The target is an Immunity protein 30 domain-containing protein from Pseudomonadota.

Target sequence: MNNALIMKEINKIISFCMVKGVQPSELAASIFESEYHHIESYKEGDKVVFVLSFIDRSEDDVSNIKMKYVYNESQQLISVNQKVNSGPYKIQWDRNQKLTDMLKSLAQMVPGDTALIDKLKDAIPNEFKDILYPHLKLVS

Starting nanobody, numbered sequentially along the chain: EVQLVESGGGLVQAGGSLRLSCAASGSIDDVLKLGWYRQAPGKQRVVVASIRNDGVIKYSNSVKGRFTISRDNAKNTVYLQMNSLKPEDTAVYYCWLLFIFLGKYWGQGTQVTVSS

Predicted complex (target, then binder):
Amino acid sequence: MNNALIMKEINKIISFCMVKGVQPSELAASIFESEYHHIESYKEGDKVVFVLSFIDRSEDDVSNIKMKYVYNESQQLISVNQKVNSGPYKIQWDRNQKLTDMLKSLAQMVPGDTALIDKLKDAIPNEFKDILYPHLKLVS
Amino acid sequence: EVQLVESGGGLVQAGGSLRLSCAASGSIDDVLKLGWYRQAPGKQRVVVASIRNDGVIKYSNSVKGRFTISRDNAKNTVYLQMNSLKPEDTAVYYCWLLFIFLGKYWGQGTQVTVSS
């Protein structure tokens, strides 16, 4: 096992914790493209929701797509959901699930026979504990 | 910001083949959907082939059996293999990527011309 590979993975996770994702102003600009025909935003509890509606057109088929983007109070994207025509919204991406997957991948790179959380605590340098330790609950 | 660069277009005789490439400046691991669109002169831009994040591939009826879309995540590249080309396939071809996290990006387009 290569400590440089472990540190690279840790840096990816730290960078992900800092990134907010696509912002509502960037999404709103899509309304000027011909395929997009509706935009709405609203608050739902402590979350902000943006919905973009567009037509996915082929020679033989037309689909109406709604993309729902949900943000927390820190303006971080927490989920992306898609509705195709009259179907239900289906989760396409979730921030906590992505973090869970990254933490599990990191733990698999760490040698040892101990529990996942213990492997993560052993692998994370002290200087990054304040950033990463709050997220370890996602794998408990 | 992601940039998309198409290549592989050109002039070809009917019955011939071309392979289009779309190179992304960053990782394509986190796309919801990617695809190839085409726009013939005076017509709307329409999708001809797409791949969803769940692996579902769709082709328009006019290209089924002749075109093959694929992706190589290691090279951050999307391909369109076009076989048995017809004059009706003449168009500007655009790659399109909808990144789950970064939003939507289009390439600049590459001209495909099929002579009879």
């Amino acid at each position: 096992m290569n400590n440089a590979l472990i540190m690279k993975e840790i840096n990816k996770i730290i960078s992900f914790c800092m990134v907010k994702g696509v912002q509502p102003s960037e999404l709103a600009a899509s309304i000027f493209e011909s395929e997009y025909h509706h935009i709405e935003s609203y608050k739902e509890g402590d979350k902000v929701v943006f919905v973009l509606s567009f037509i996915d057109r082929s020679e033989d088929d037309v689909s109406n797509i709604k993309m729902k983007y949900v943000y927390n109070e820190s303006q971080q994207l927490i989920s992306v959901n898609q509705k195709v025509n009259s179907g239900p919204y289906k989760i396409q991406w979730d921030r906590n699930q992505k973090l869970t997957d990254m933490l599990k991948s990191l733990a698999q790179m760490v040698p040892g026979d101990t529990a996942l959380i213990d492997k993560l605590k052993d692998a994370i340098p002290n200087e990054f504990k304040d950033i990463l330790y709050p997220h370890l609950k996602l794998v408990s | 910001e992601v940039q998309l660069v198409e290549s592989g277009g050109g002039l070809v005789q009917a019955g011939g083949s071309l392979r289009l490439s779309c190179a992304a400046s960053g990782s394509i691991d986190d796309v919801l959907k990617l695809g190839w669109y085409r726009q013939a002169p005076g017509k709307q831009r329409v999708v001809v082939a797409s791949i969803r994040n769940d692996g579902v591939i769709k082709y328009s009826n006019s290209v089924k059996g002749r075109f093959t879309i694929s992706r190589d995540n290691a090279k951050n590249t999307v391909y369109l293999q076009m076989n048995s080309l017809k004059p009706e396939d003449t168009a500007v071809y655009y790659c399109w990527l909808l990144f789950i996290f970064l939003g939507k990006y289009w390439g600049q387009g590459t001209q495909v011309t099929v002579s009879s």

All structures and effects on binding described here were computed, not measured.

Step 1 introduced D30->N, K58->R and I100->L into the nanobody, and predicted affinity decreased. In the starting design, I100 of CDR3 lay against target V80 and W93, K58 of CDR2 grazed target D61, and D30 of CDR1 had no steady partner. The variant could not be placed reliably on the target, so the starting design remained the parent.

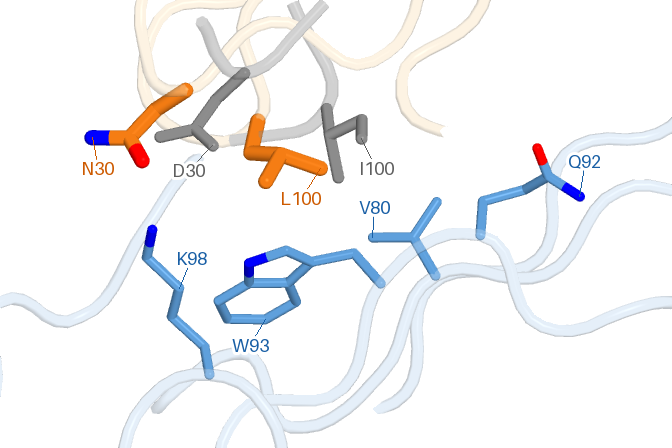
I100->L and D30->N near target V80, Q92, W93 and K98, with old side chains gray, new ones orange and target residues blue. Throughout, dashed lines are the polar contacts of just the one model drawn; the description keeps to bonds found in a majority of the models.

Step 2 made only K58->R and I100->L, and predicted binding was again reduced. The binding mode was still uncertain with D30 intact, so the two remaining changes were enough to cause a loss. Neither was kept.

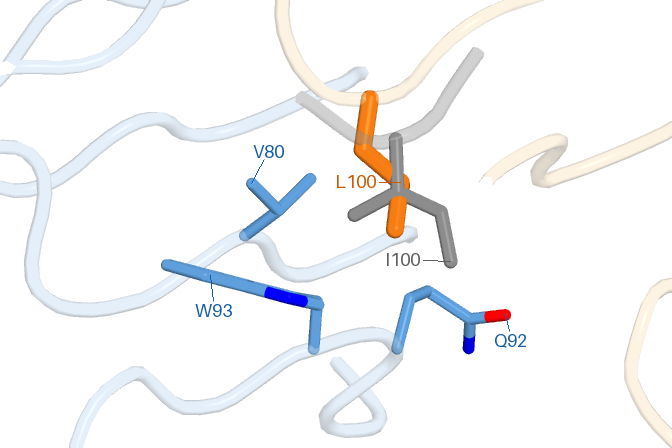
I100->L beside target V80, Q92 and W93.

Step 3 combined K33->R, K58->R and L102->M, and predicted affinity increased. In CDR1, R33 preserved the salt bridge to target D56 and added a hydrogen bond to target Q82. R58 turned a glancing contact with target D61 into a salt bridge, while M102 of CDR3 only brushed target V22 and E26. Arginine's long reach and broad charged group plausibly suited these acidic strands, though no change was isolated. This variant became the parent.

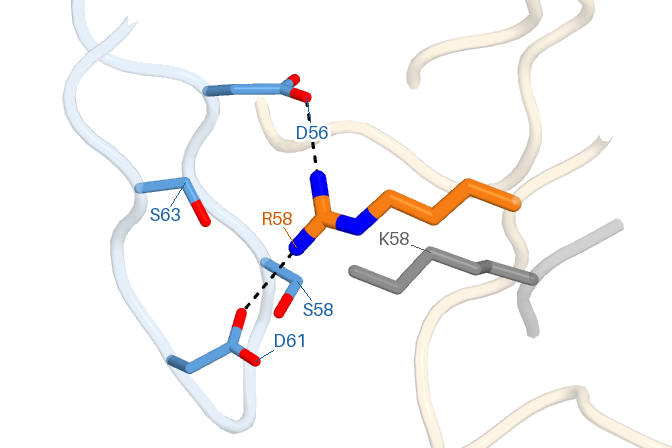
K58->R among target D56, S58, D61 and S63.

With V31->I, R33->K and M102->L in step 4, predicted affinity was lower than the parent's. Two of these changes restored starting residues, removing the arginine that bonded to target D56 and Q82; V31 had made no lasting contact. No dependable complex emerged to show which change mattered, and the parent stayed.

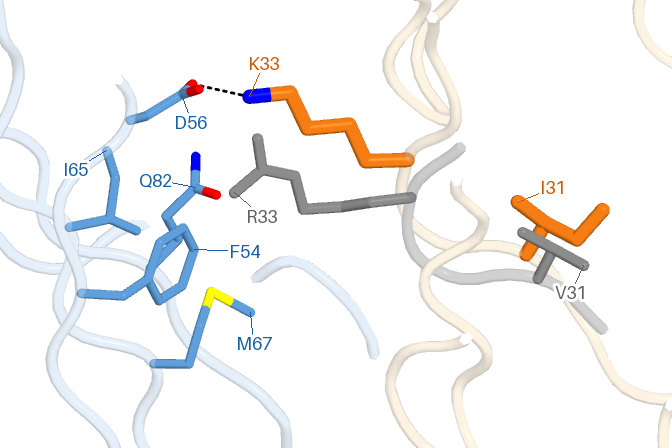
R33->K and V31->I near target F54, D56, I65, M67 and Q82.

Step 5 tried R52->T, G103->W and K104->V, leaving predicted binding essentially unchanged. In CDR3, W103 settled against target S30, Y36 and L52 and made a backbone hydrogen bond with target E26. However, V104 gave up the lysine's contacts with target S30, E33 and Y36, and T52 lost a faint touch on target Q82. New packing may have offset the lost polar bonds. The changes were not adopted.

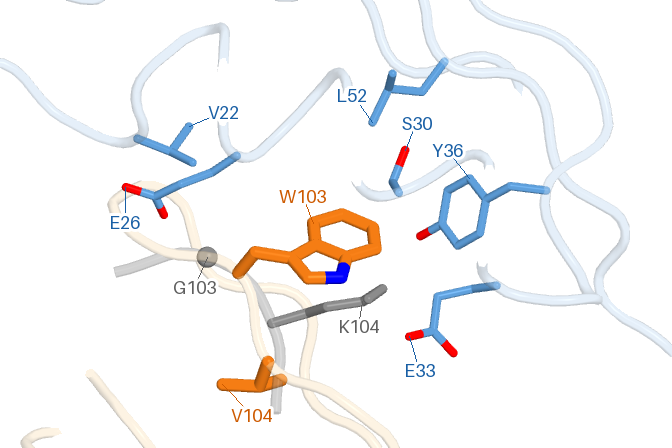
G103->W and K104->V with target V22, E26, S30, E33, Y36 and L52.

In step 6, I100->L alone reduced predicted binding. Isoleucine had rested on target W93, and leucine reached both V80 and W93. The contacts did not explain the loss, and the parent kept I100.

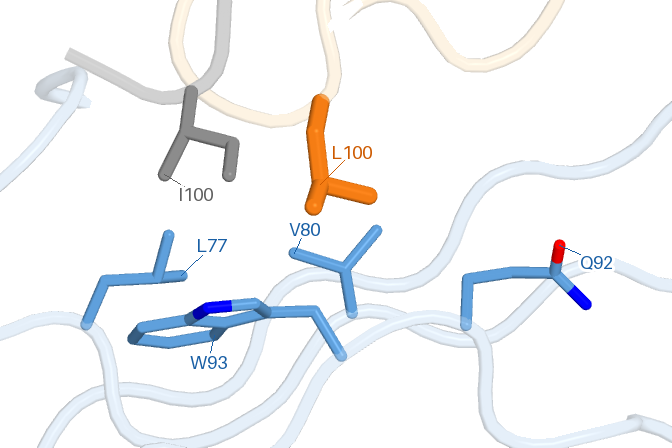
I100->L beside target L77, V80, Q92 and W93.

Step 7 made R33->N, and predicted affinity stayed about the same. The shorter, neutral asparagine lost the salt bridge to target D56 and only skimmed target Q82. The arginine's bonds therefore seemed dispensable in this parent, which was retained.

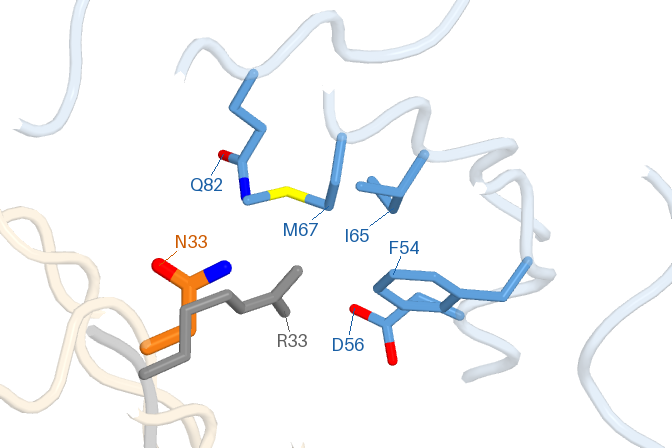
R33->N near target F54, D56, I65, M67 and Q82.

Step 8 brought D54->E, W96->Y and L98->R, and predicted binding was improved. In CDR3, L98 had only just reached target Y69, whereas R98 hydrogen-bonded to target Y36 and Y69. Neither Y96 nor CDR2's E54 had a steady partner. Tyrosine hydroxyls offer bonds that leucine cannot make, so R98 was the likeliest contributor, although it was not tested alone. All three changes were carried forward.

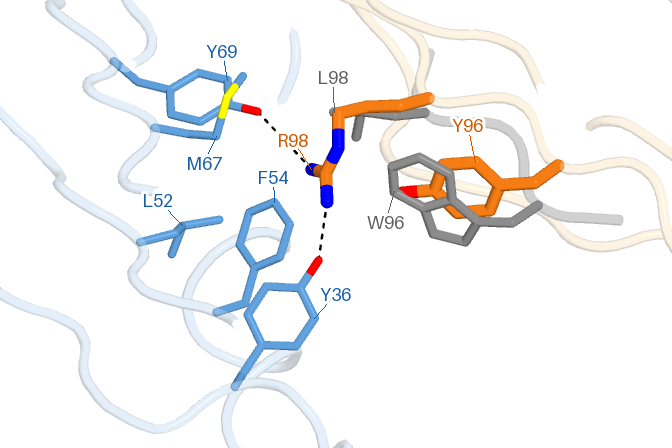
L98->R and W96->Y near target Y36, L52, F54, M67 and Y69.

After N53->T, R98->G and I100->L in step 9, predicted affinity decreased sharply. In the parent, N53 of CDR2 had bonded to the backbone of target Q92, R98 to the two target tyrosines, and I100 to the backbone of target V22. Glycine could not replace the arginine's side-chain bonds, but without a credible model of the complex the cause remained open. The variant was dropped.

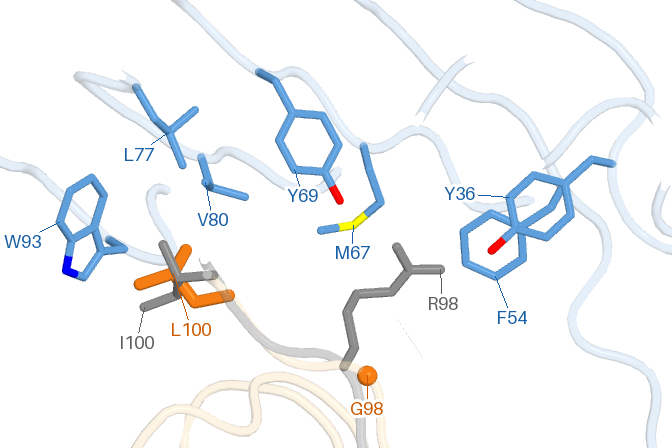
I100->L and R98->G near target Y36, Y69, V80 and W93.

Step 10 introduced R98->N, I100->T and G103->R, and predicted affinity was much lower. The changes shortened the side chain that reached target Y36 and Y69, put a polar group beside target W93, and added bulk near target V22 and E26. Any of these could have contributed, since the variant's position on the target was unresolved. The parent stood.

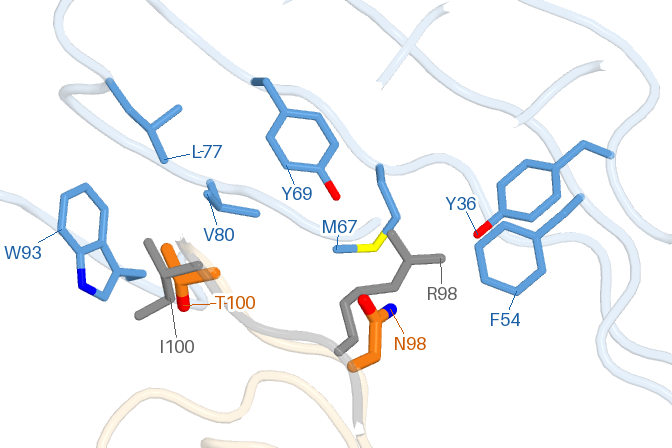
I100->T and R98->N near target Y36, Y69, V80 and W93.

Step 11 returned to I100->L alone, and predicted affinity increased. Leucine lay against target Q92 and W93, whereas isoleucine had contacted W93 and the V22 backbone. The same change had been unfavorable in step 6, so the step 8 substitutions apparently altered which shape fitted here. The result also pointed to N53->T or R98->G as the trouble in step 9. The L100 variant became the parent.

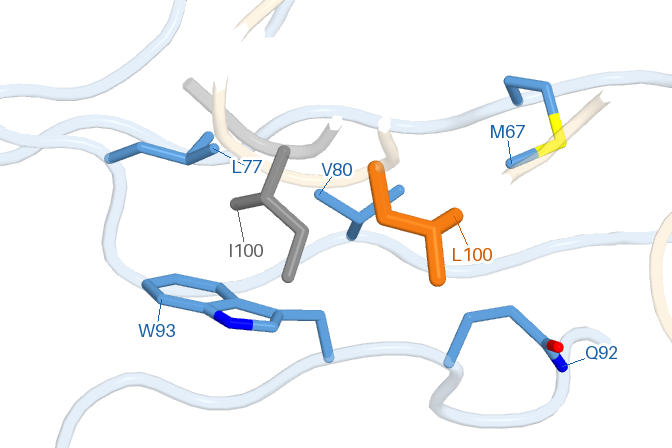
I100->L with target M67, L77, V80, Q92 and W93.

Step 12 made Y96->F, L100->E and F101->G, and predicted binding was greatly reduced. In the parent, F101 of CDR3 nestled among target F16, V19, K20, G21, L77 and W93, with its backbone bonded to target V22, and Y96 hydrogen-bonded to target E33. Removing the F101 ring and placing a charge beside it probably undermined the hydrophobic anchor, and F96 lacked the bonding hydroxyl. No reliable arrangement was found, and the changes were discarded.

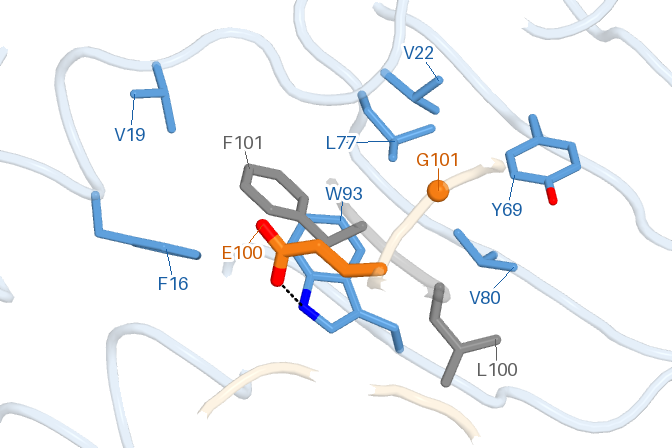
F101->G and L100->E near target F16, V19, V22, L77 and W93.

With D30->L, R98->L and L100->I in step 13, predicted affinity fell steeply. The parent's D30 formed a salt bridge with target K98, while its R98 now bonded to target S30 and Y36 and paired with target E33. Leucines could supply none of these interactions. The model could not settle on a complex, and the parent was kept.

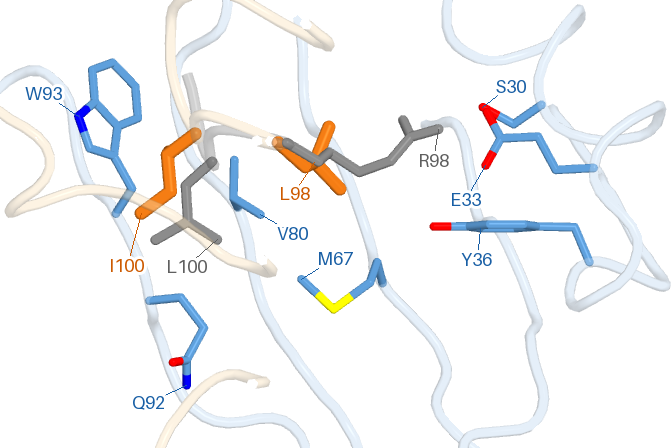
L100->I and R98->L, laid onto the parent's pose, near target S30, E33, Y36, Q92 and W93.

Step 14 tested K104->R alone, and predicted affinity decreased. Arginine maintained the salt bridge to target E33 but exchanged a backbone hydrogen bond with target E26 for a bond to target S30. Elsewhere, the nanobody's Y37 and Y96 lost their hydrogen bonds to target E35 and E33, respectively. The larger group may have disturbed this polar network, and K104 stayed.

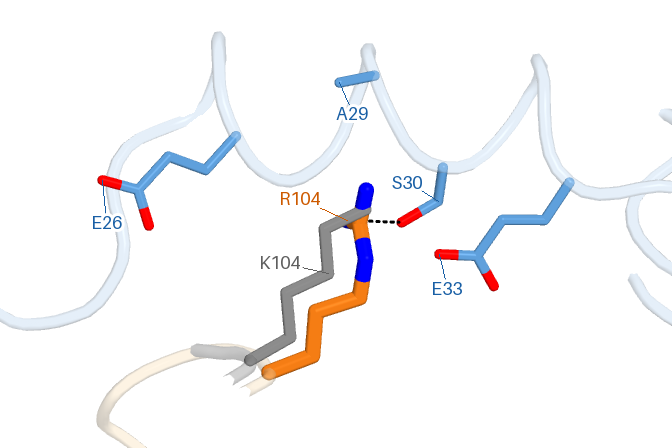
K104->R beside target E26, A29, S30 and E33.

Step 15 combined R98->L, L100->I and M102->L, and predicted binding was strongly reduced. L98 only grazed target M67 and Y69, I100 kept target W93 but lost Q92, and L102 remained marginal. The nanobody shifted, with R33 moving from target E35 to D56. Every variant that replaced R98 had fared much worse, suggesting an important role, though each carried other changes. The parent was retained.

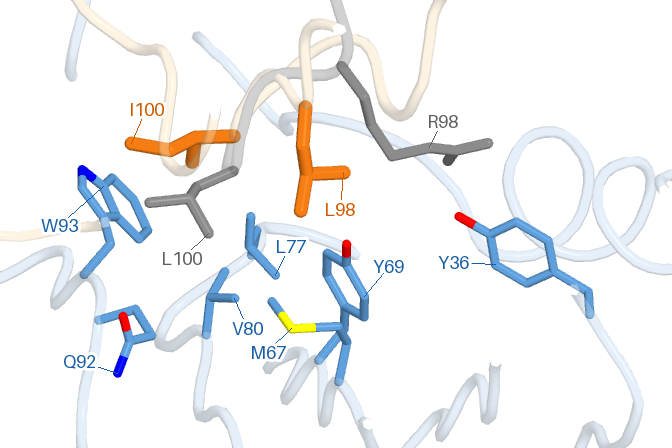
L100->I and R98->L near target Y36, M67, Y69, Q92 and W93.

Step 16 paired L32->Y with K104->R, and predicted affinity was higher. In CDR1, L32 had leaned on target M67 alone; Y32 covered target F54, M67 and Q82 and hydrogen-bonded to Q82. R104 still paired with target E33 and also lay against target A29, bonding to its backbone. Because K104->R alone had been unfavorable on this parent, the tyrosine evidently made the difference, either directly or by making the arginine useful. Both changes were kept.

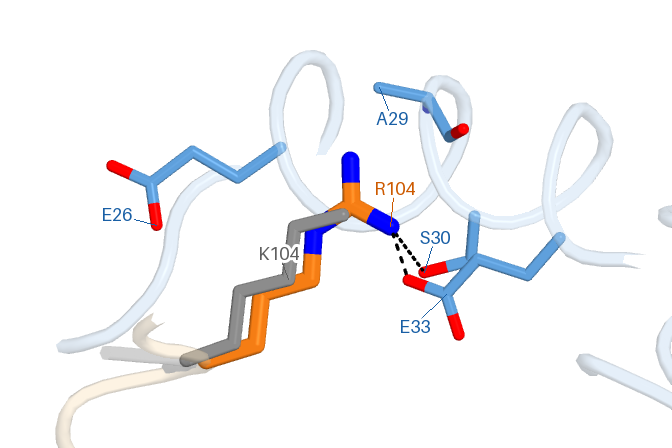
K104->R with target E26, A29, S30 and E33.

The step 16 design was the best overall, with a confidently modelled interface and much higher predicted affinity than the start. It carried L32->Y, K33->R, D54->E, K58->R, W96->Y, L98->R, I100->L, L102->M and K104->R.

Final sequence: EVQLVESGGGLVQAGGSLRLSCAASGSIDDVYRLGWYRQAPGKQRVVVASIRNEGVIRYSNSVKGRFTISRDNAKNTVYLQMNSLKPEDTAVYYCYLRFLFMGRYWGQGTQVTVSS

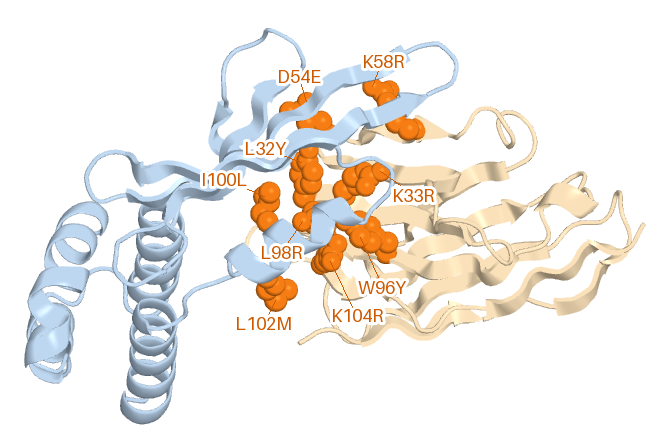
The final complex, with the target pale blue, the nanobody pale orange and side chains that differ from the start as orange spheres.

For this target, the predictions favored a hydrophobic CDR3 anchor accompanied by basic and hydrogen-bonding side chains. The anchor was the nanobody's aromatic F101, against target F16, V19, K20, G21 and W93, together with an aliphatic residue at 100 facing target V80, Q92 and W93. Leucine was preferred there only after the step 8 changes. Tyrosine at nanobody position 32 offered both a ring for target F54 and M67 and a hydroxyl for Q82.

The target's acidic patches were matched by nanobody R98 and a basic residue at 104 near E33, R58 near D56 and D61, and framework K64 near E59 and D60. Nanobody Y37, N53 and Y96 added hydrogen bonds to target E35, Q92 and E33, respectively. The predictions disfavored combinations that replaced R98, put a polar residue at 100 or removed the F101 ring. They also argued against assuming that conservative swaps are harmless, since the outcomes of I100->L and K104->R depended on the rest of the nanobody.